# Reading a nanobody's interface with a BON domain protein

The target is a BON domain-containing protein from Cupriavidus, or possibly one domain of it.

Target sequence: MATQNYFGYVVRGSARPLADALFEASVSVERDGQTVILSGPLGSHRTLERAMAEGIAWGKVWIDMRELGYTDIRGSQRKTGLRTN

Starting nanobody: QLQLVESGGGLVQPGGSLRLSCEASGFTSSRNTVGWYRQAPGKQRELVAFISSGGSAGYADSVKGRFTISRDNAKNTVYLQMNSLRPEDTAIYYCATIDYRSPYSRDREAYWGKGTPVTVSS

Predicted structure:
Amino acid sequence: MATQNYFGYVVRGSARPLADALFEASVSVERDGQTVILSGPLGSHRTLERAMAEGIAWGKVWIDMRELGYTDIRGSQRKTGLRTN
Amino acid sequence: QLQLVESGGGLVQPGGSLRLSCEASGFTSSRNTVGWYRQAPGKQRELVAFISSGGSAGYADSVKGRFTISRDNAKNTVYLQMNSLRPEDTAIYYCATIDYRSPYSRDREAYWGKGTPVTVSS
Repeated sequence: MATQNYFGYVVRGSARPLADALFEASVSVERDGQTVILSGPLGSHRTLERAMAEGIAWGKVWIDMRELGYTDIRGSQRKTGLRTN
Repeated sequence: QLQLVESGGGLVQPGGSLRLSCEASGFTSSRNTVGWYRQAPGKQRELVAFISSGGSAGYADSVKGRFTISRDNAKNTVYLQMNSLRPEDTAIYYCATIDYRSPYSRDREAYWGKGTPVTVSS
């Protein structure tokens, strides 16, 4: 299991052994000591390291996409849609 | 010009199905994460589902088991199949994508569609 902090979340990537020497990726995302999402199965990979890295990458994407939906909460600039001038 | 165009929204009875499409132009969507969002009147916009560049998907708990996101890279299109629709699924649905060109910045470049309305009513 691999753990990374990301914008106030804790991202925990995991790998579960499968048949044929593959590993199933998964991830949990926590904030303030509470789980906010469990991904479930994210696909299979040839190594434990790849499975955990994919879990971490998925978790970061989830955080970015969730935070994007809350445009009022983020203090950062972003492009939204097309501009007409 | 970067564009995302949603289609497939409409009026449907509870228990019905719709398939939304999000077609990208001006960039290759297969290298970007694409998300579907919805915003009902008086409510905050919420993430419904996303699909990563690697094809892995995620869903909001409220839609798990009823909605399926998929991608057709040959058509540069992301789909949201919505089954077993409920009145509370009524919202304007938007697709969006994020550009990860600045991983060390809190700024994210995002592109949004104009939205496609979905009404679930008896």

The site is a largely helical stretch of the target from Trp58 to Tyr70. Its Met65 is surrounded by binder residues Thr33, Tyr37, Leu47, Phe50 and Ile98, while its Asp64 pairs with binder Tyr100 and Arg108. Numbering is sequential along each chain, with no antibody scheme applied.

Every structure and change in binding here is predicted by computer, with nothing measured at the bench. Each step mutates the incumbent, the best design so far.

## D107Q/Y111T

Does D107Q/Y111T enhance predicted binding? No, it is essentially unaltered, and the incumbent stays. Neither of these positions in the binder's CDR3 loop holds a steady target contact, before or after mutation.

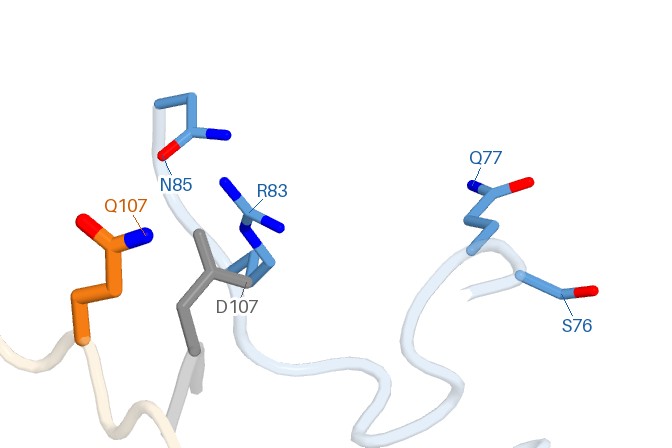
D107Q, with the old side chain gray, the new one orange, and target Ser76, Gln77, Arg83 and Asn85 blue. The close-ups each come from a single predicted structure, whose polar contacts are dashed; the text counts only contacts that most of the models share.

## G58V/A110Q

Is G58V/A110Q a help, a hindrance or neither for modelled binding? Neither, really, so it is dropped. Binder Val58 reaches target Trp62. Binder Gln110 keeps alanine's contact with target Leu68, adds Arg78 and forms a backbone hydrogen bond with Lys79. The pose shifts, bringing more framework against target Leu68 but parting binder Gln44 from target Tyr70. New contacts need not add up to a better design.

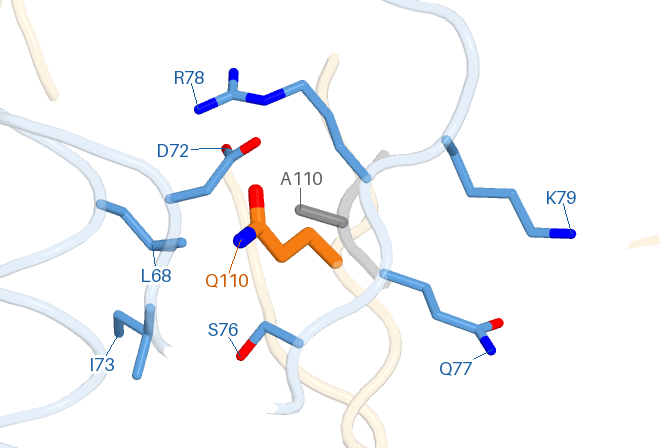
A110Q beside target Leu68, Arg78 and Lys79.

## F50N

How would you describe the impact of F50N on predicted binding? Negative, most likely, so phenylalanine stays. Binder Phe50, in CDR2, lies against target Trp58, Val61, Trp62 and Met65. The variant cannot be placed reliably, but a small polar amide presumably makes a poor partner for this hydrophobic patch.

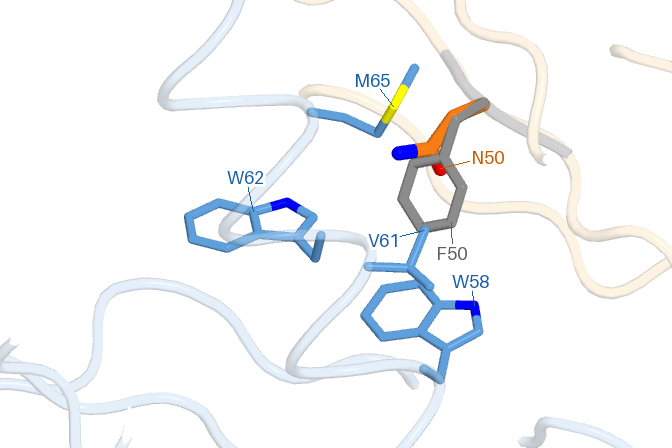
F50N laid onto the earlier pose, with target Trp58, Val61, Trp62 and Met65.

## D107H

Does D107H improve the expected affinity? No, it holds steady, as does the incumbent. Unlike the aspartate, binder His107 rests on target Gly81 and hydrogen-bonds to the backbone of Leu82, apparently to little effect.

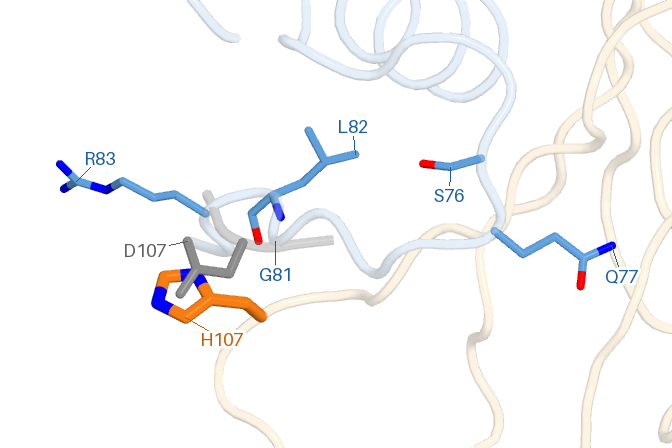
D107H near target Gly81, Leu82 and Arg83.

## G58V

Is computed binding enhanced by G58V alone? No, it is much the same, and glycine remains. Binder Gly58, in CDR2, only grazes target Trp58, whereas valine meets both Trp58 and Trp62 in a shifted pose. The contacts do not explain why this earns nothing.

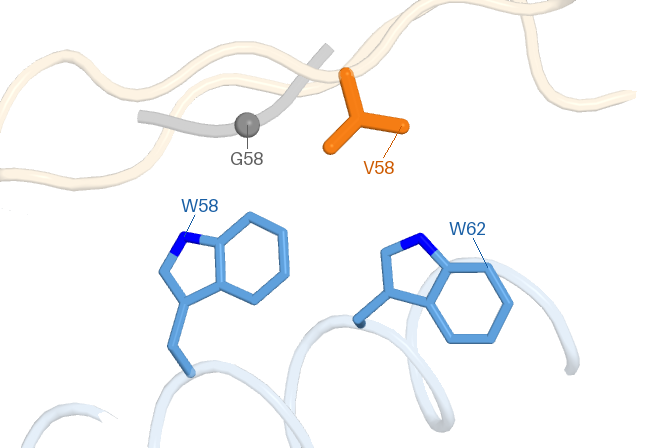
G58V with target Trp58 and Trp62.

## D107R/Y111F

What is your verdict on D107R/Y111F: help, hindrance or neither? Neither, by prediction, and the pair is set aside. The pose moves and binder Arg107 leans on target Leu82, while binder Phe111 finds no lasting partner. Even a charge reversal seems to matter little here.

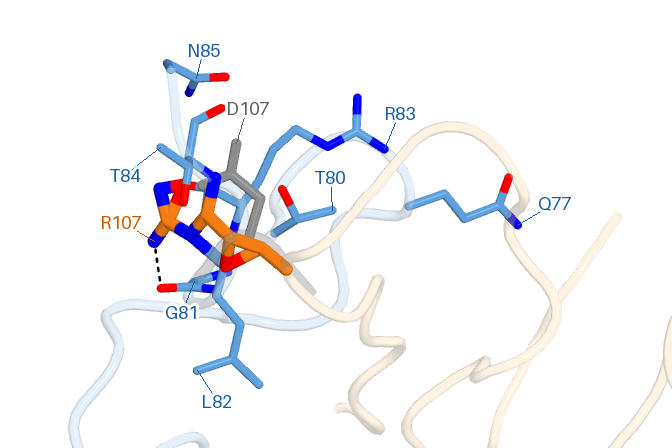
D107R beside target Gly81, Leu82 and Arg83.

## T33P

What impact does T33P have on modelled binding? A positive one, most likely, and it enters the incumbent. In CDR1, binder Pro33 touches target Val61 and Met65 just as threonine does, but the pose adjusts and binder Ser56 now meets target Trp58. Proline removes a hydroxyl and restricts the backbone, which may settle the loop against this nonpolar surface.

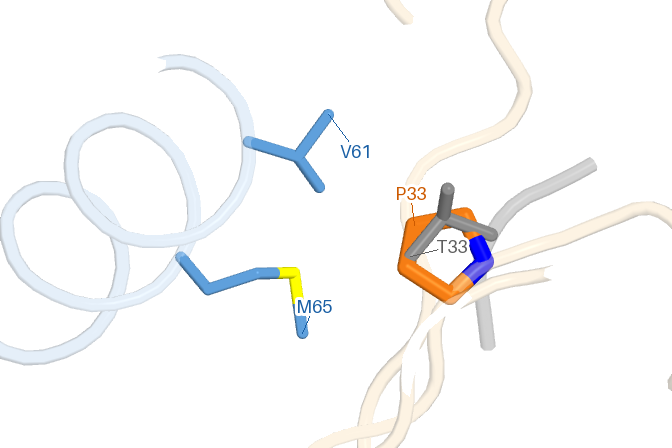
T33P with target Val61 and Met65.

## S56W/E109D

Can you tell whether S56W/E109D improves affinity? Yes, predicted affinity improves, and both mutations are carried forward. At binder position 56, in CDR2, serine's contact with target Trp58 gives way to a broad ring lying across Leu42, Gly43 and Glu54. The accompanying shift separates binder Leu47 from target Arg66. Binder position 109 has no stable contact either way, so tryptophan offers the readier explanation, though its effect is not isolated.

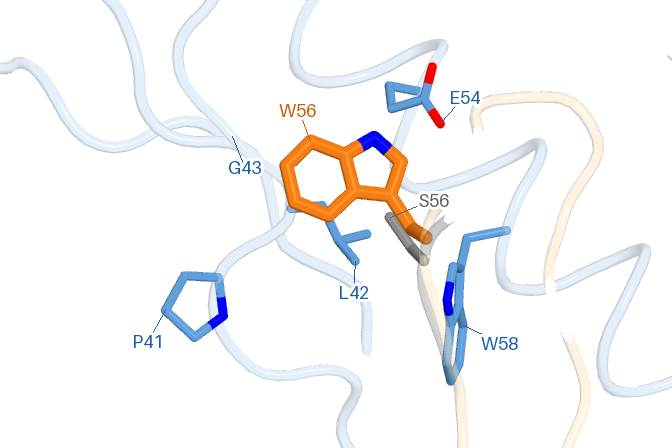
S56W among target Leu42, Gly43, Glu54 and Trp58.

## G35D/D107G/Y111F

Is binding enhanced by G35D/D107G/Y111F? No, it is predicted to be greatly diminished, and the incumbent stands. Beforehand, binder Gly35 in CDR1 brushes target Met65, binder Asp107 brushes target Lys79 and Arg83, and binder Tyr111 has no steady partner. The variant yields no trustworthy pose. Since positions 107 and 111 tolerate other changes, suspicion falls on Asp35, which could force a charge against the methionine.

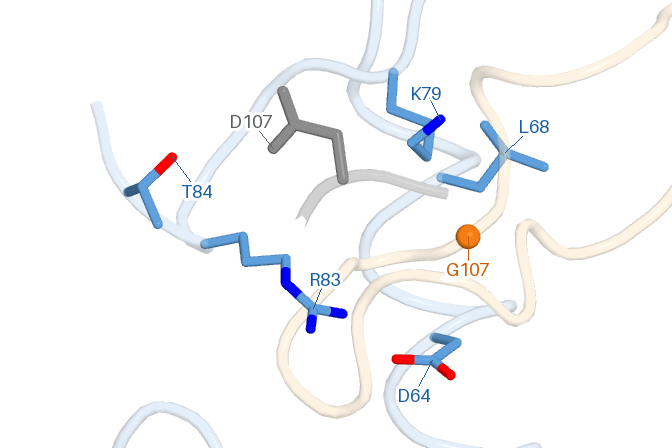
D107G laid onto the earlier pose, near target Lys79 and Arg83.

## G54Y/W56L/S105E

Does G54Y/W56L/S105E help, hinder or do neither? It hinders computed binding and is discarded. Binder Leu56 touches target Trp58 in a shifted pose, giving up tryptophan's hold on Leu42, Gly43 and Glu54. Binder Tyr54 only skims target Glu54, as glycine does, and binder Glu105 loses serine's faint contact with target Arg83. The lost packing is a plausible cause, but any of the three could contribute.

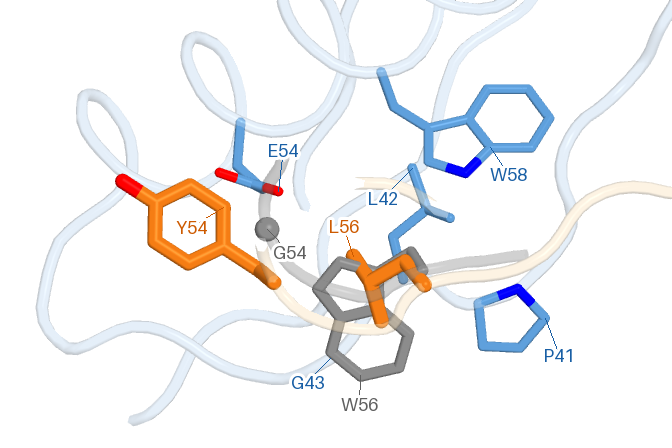
W56L and G54Y with target Leu42, Gly43, Glu54 and Trp58.

## R108Y

How would you rate the effect of R108Y on predicted binding? Negligible, most likely, so it is not adopted. In this incumbent, binder Arg108 has no persistent contact. Tyrosine lies against target Asp64 and Gly81, and as the pose moves, binder Leu47 regains target Arg66 and binder Arg106 hydrogen-bonds to target Tyr6. None of this brings a clear advantage.

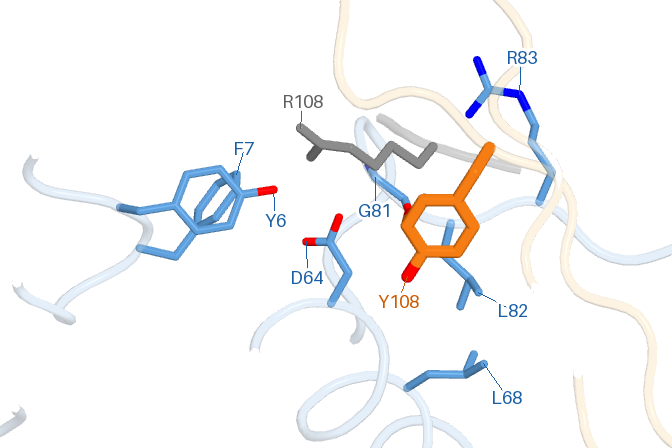
R108Y near target Tyr6, Asp64 and Gly81.

## F50M/W56S

Does F50M/W56S raise the expected affinity? Yes, it rises, and this variant becomes the incumbent. Binder Met50 covers the same target residues as phenylalanine: Trp58, Val61, Trp62 and Met65. The binder's restored Ser56 gives up target Gly43 and Glu54, but hydrogen-bonds to the backbone of Leu42 and, through its own backbone, to Trp58.

In the shifted pose, binder Leu47 gains target Trp62 and Arg66, and binder Lys64 bonds to the backbone of target Leu38. Flexible methionine may let the surfaces fit more closely, though the two mutations must share the credit.

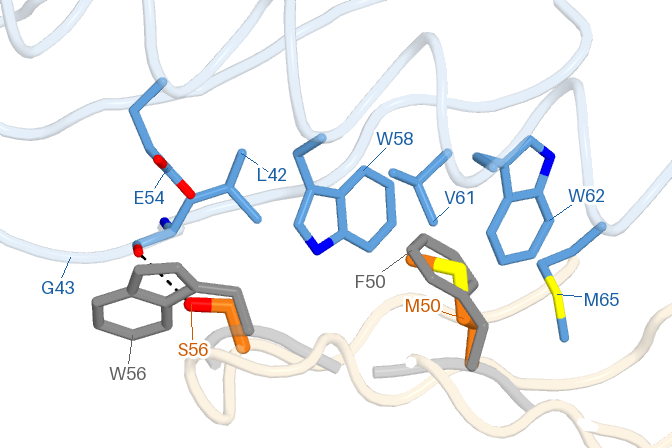
F50M and W56S with target Leu42, Trp58, Val61, Trp62 and Met65.

## P33I/M50Y

Is modelled binding enhanced by P33I/M50Y? No, it is sharply diminished, and neither mutation is kept. Both binder positions lose target Met65: Ile33 now sits on target Trp58 and Val61, and Tyr50 on target Ile37 and Trp62. The framework also loses contacts with target Gly69, and binder Ser56 its hydrogen bond to target Leu42. The bulkier pair may push the nanobody out of register with the helix.

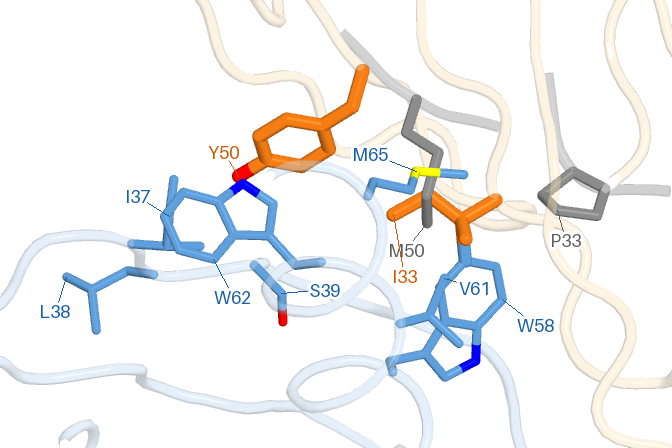
M50Y and P33I with target Ile37, Trp58, Val61, Trp62 and Met65.

## A57F/D109Q

Would you call A57F/D109Q a help, a hindrance or neither? A large hindrance to predicted binding, so the incumbent holds. Binder Ala57, in CDR2, lightly touches target Ser39, Leu42 and Trp58, while phenylalanine merely grazes Trp58. Binder position 109 stays unengaged. The pose shifts and binder Ser56 loses its backbone bond to target Trp58, suggesting that the neighbouring ring lacks room.

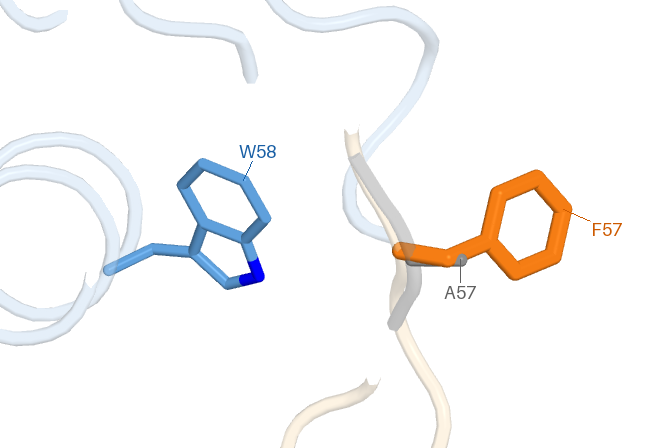
A57F beside target Trp58.

## M50Y/Y100K

What is the expected impact of M50Y/Y100K on binding? Strongly negative, most likely, and the pair is rejected. In the incumbent, binder Met50 covers the hydrophobic patch, while binder Tyr100 in CDR3 rests on target Val61 and Asp64 and hydrogen-bonds to the latter. No dependable pose emerges for the variant. Lysine might pair with aspartate but cannot replace a ring's packing, and Tyr50 may fit poorly. Either could be responsible.

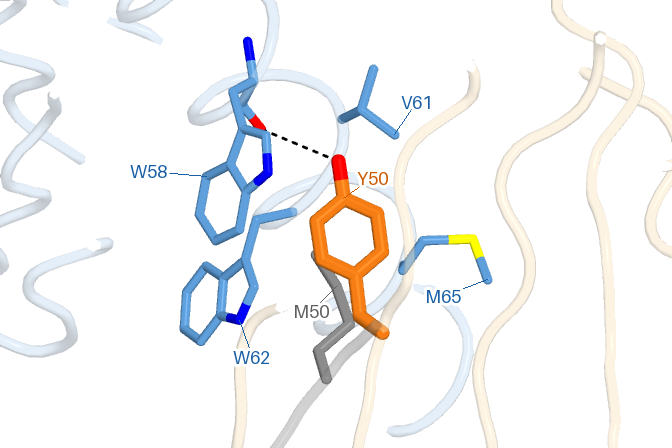
M50Y with target Trp58, Val61, Trp62 and Met65.

## Y104H/R108Y/D109E

Does Y104H/R108Y/D109E improve affinity? Yes, computed affinity improves, and all three CDR3 mutations are kept. In the incumbent, binder Arg108 forms a salt bridge with target Asp64 but sits near the like-charged target Arg78. Tyrosine packs against Asp64 without that charge, and binder Glu109, longer than the unengaged aspartate, forms a salt bridge with Arg78.

The pose shifts, binder His104 just reaches target Asn85, and binder Arg106 gains target Phe7. Better charge matching may explain the gain. R108Y alone is neutral in an earlier incumbent, so any benefit from it probably depends on context.

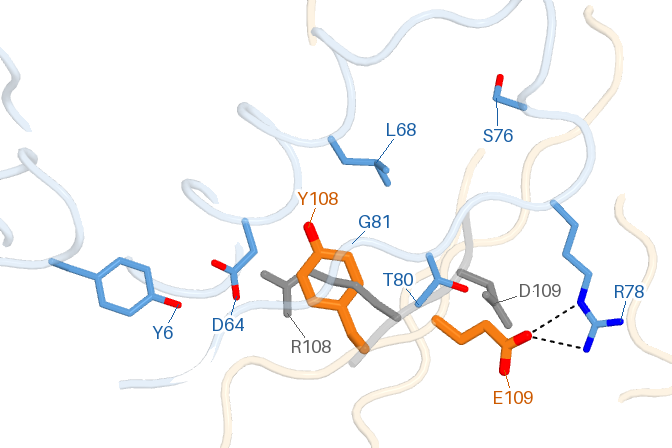
R108Y and D109E with target Asp64, Leu68 and Arg78.

## What this target wants

The best design carries T33P/F50M/Y104H/R108Y, with positions 56 and 109 back at their starting residues. It is predicted to bind far better than the start, through a confidently modelled interface.

Final nanobody: QLQLVESGGGLVQPGGSLRLSCEASGFTSSRNPVGWYRQAPGKQRELVAMISSGGSAGYADSVKGRFTISRDNAKNTVYLQMNSLRPEDTAIYYCATIDYRSPHSRDYEAYWGKGTPVTVSS

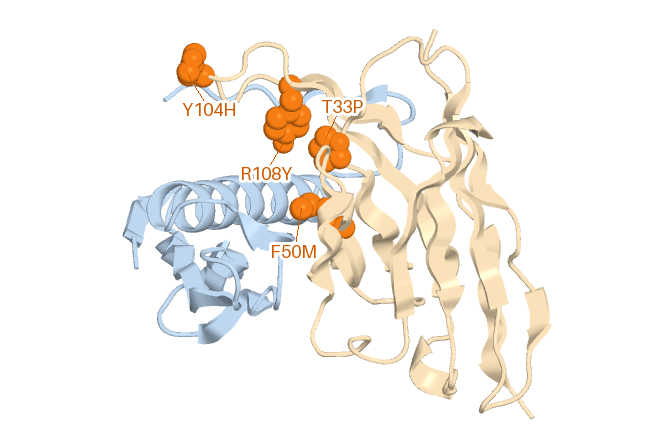
The whole final complex, with the target pale blue, the binder pale orange and side chains that differ from the start as orange spheres.

The predictions favor a nonpolar cradle for target Trp58, Val61, Trp62 and Met65, built from binder Pro33, Tyr37, Leu47, Ile98 and a flexible Met50. Beside it, they favor small binder residues, Ser56 and Ala57, with the serine hydrogen-bonding to target Leu42 and Trp58, although tryptophan at 56 also serves alongside Phe50. In CDR3, they favor Tyr100 and Tyr108 against target Asp64, and an acidic Glu109 facing target Arg78.

The changes tried at binder positions 58, 107, 110 and 111 offer little. The predictions argue against asparagine at 50 and, on the evidence of combined mutations only, against tyrosine there, isoleucine at 33, aspartate at 35, leucine at 56, a large ring at 57 and lysine at 100.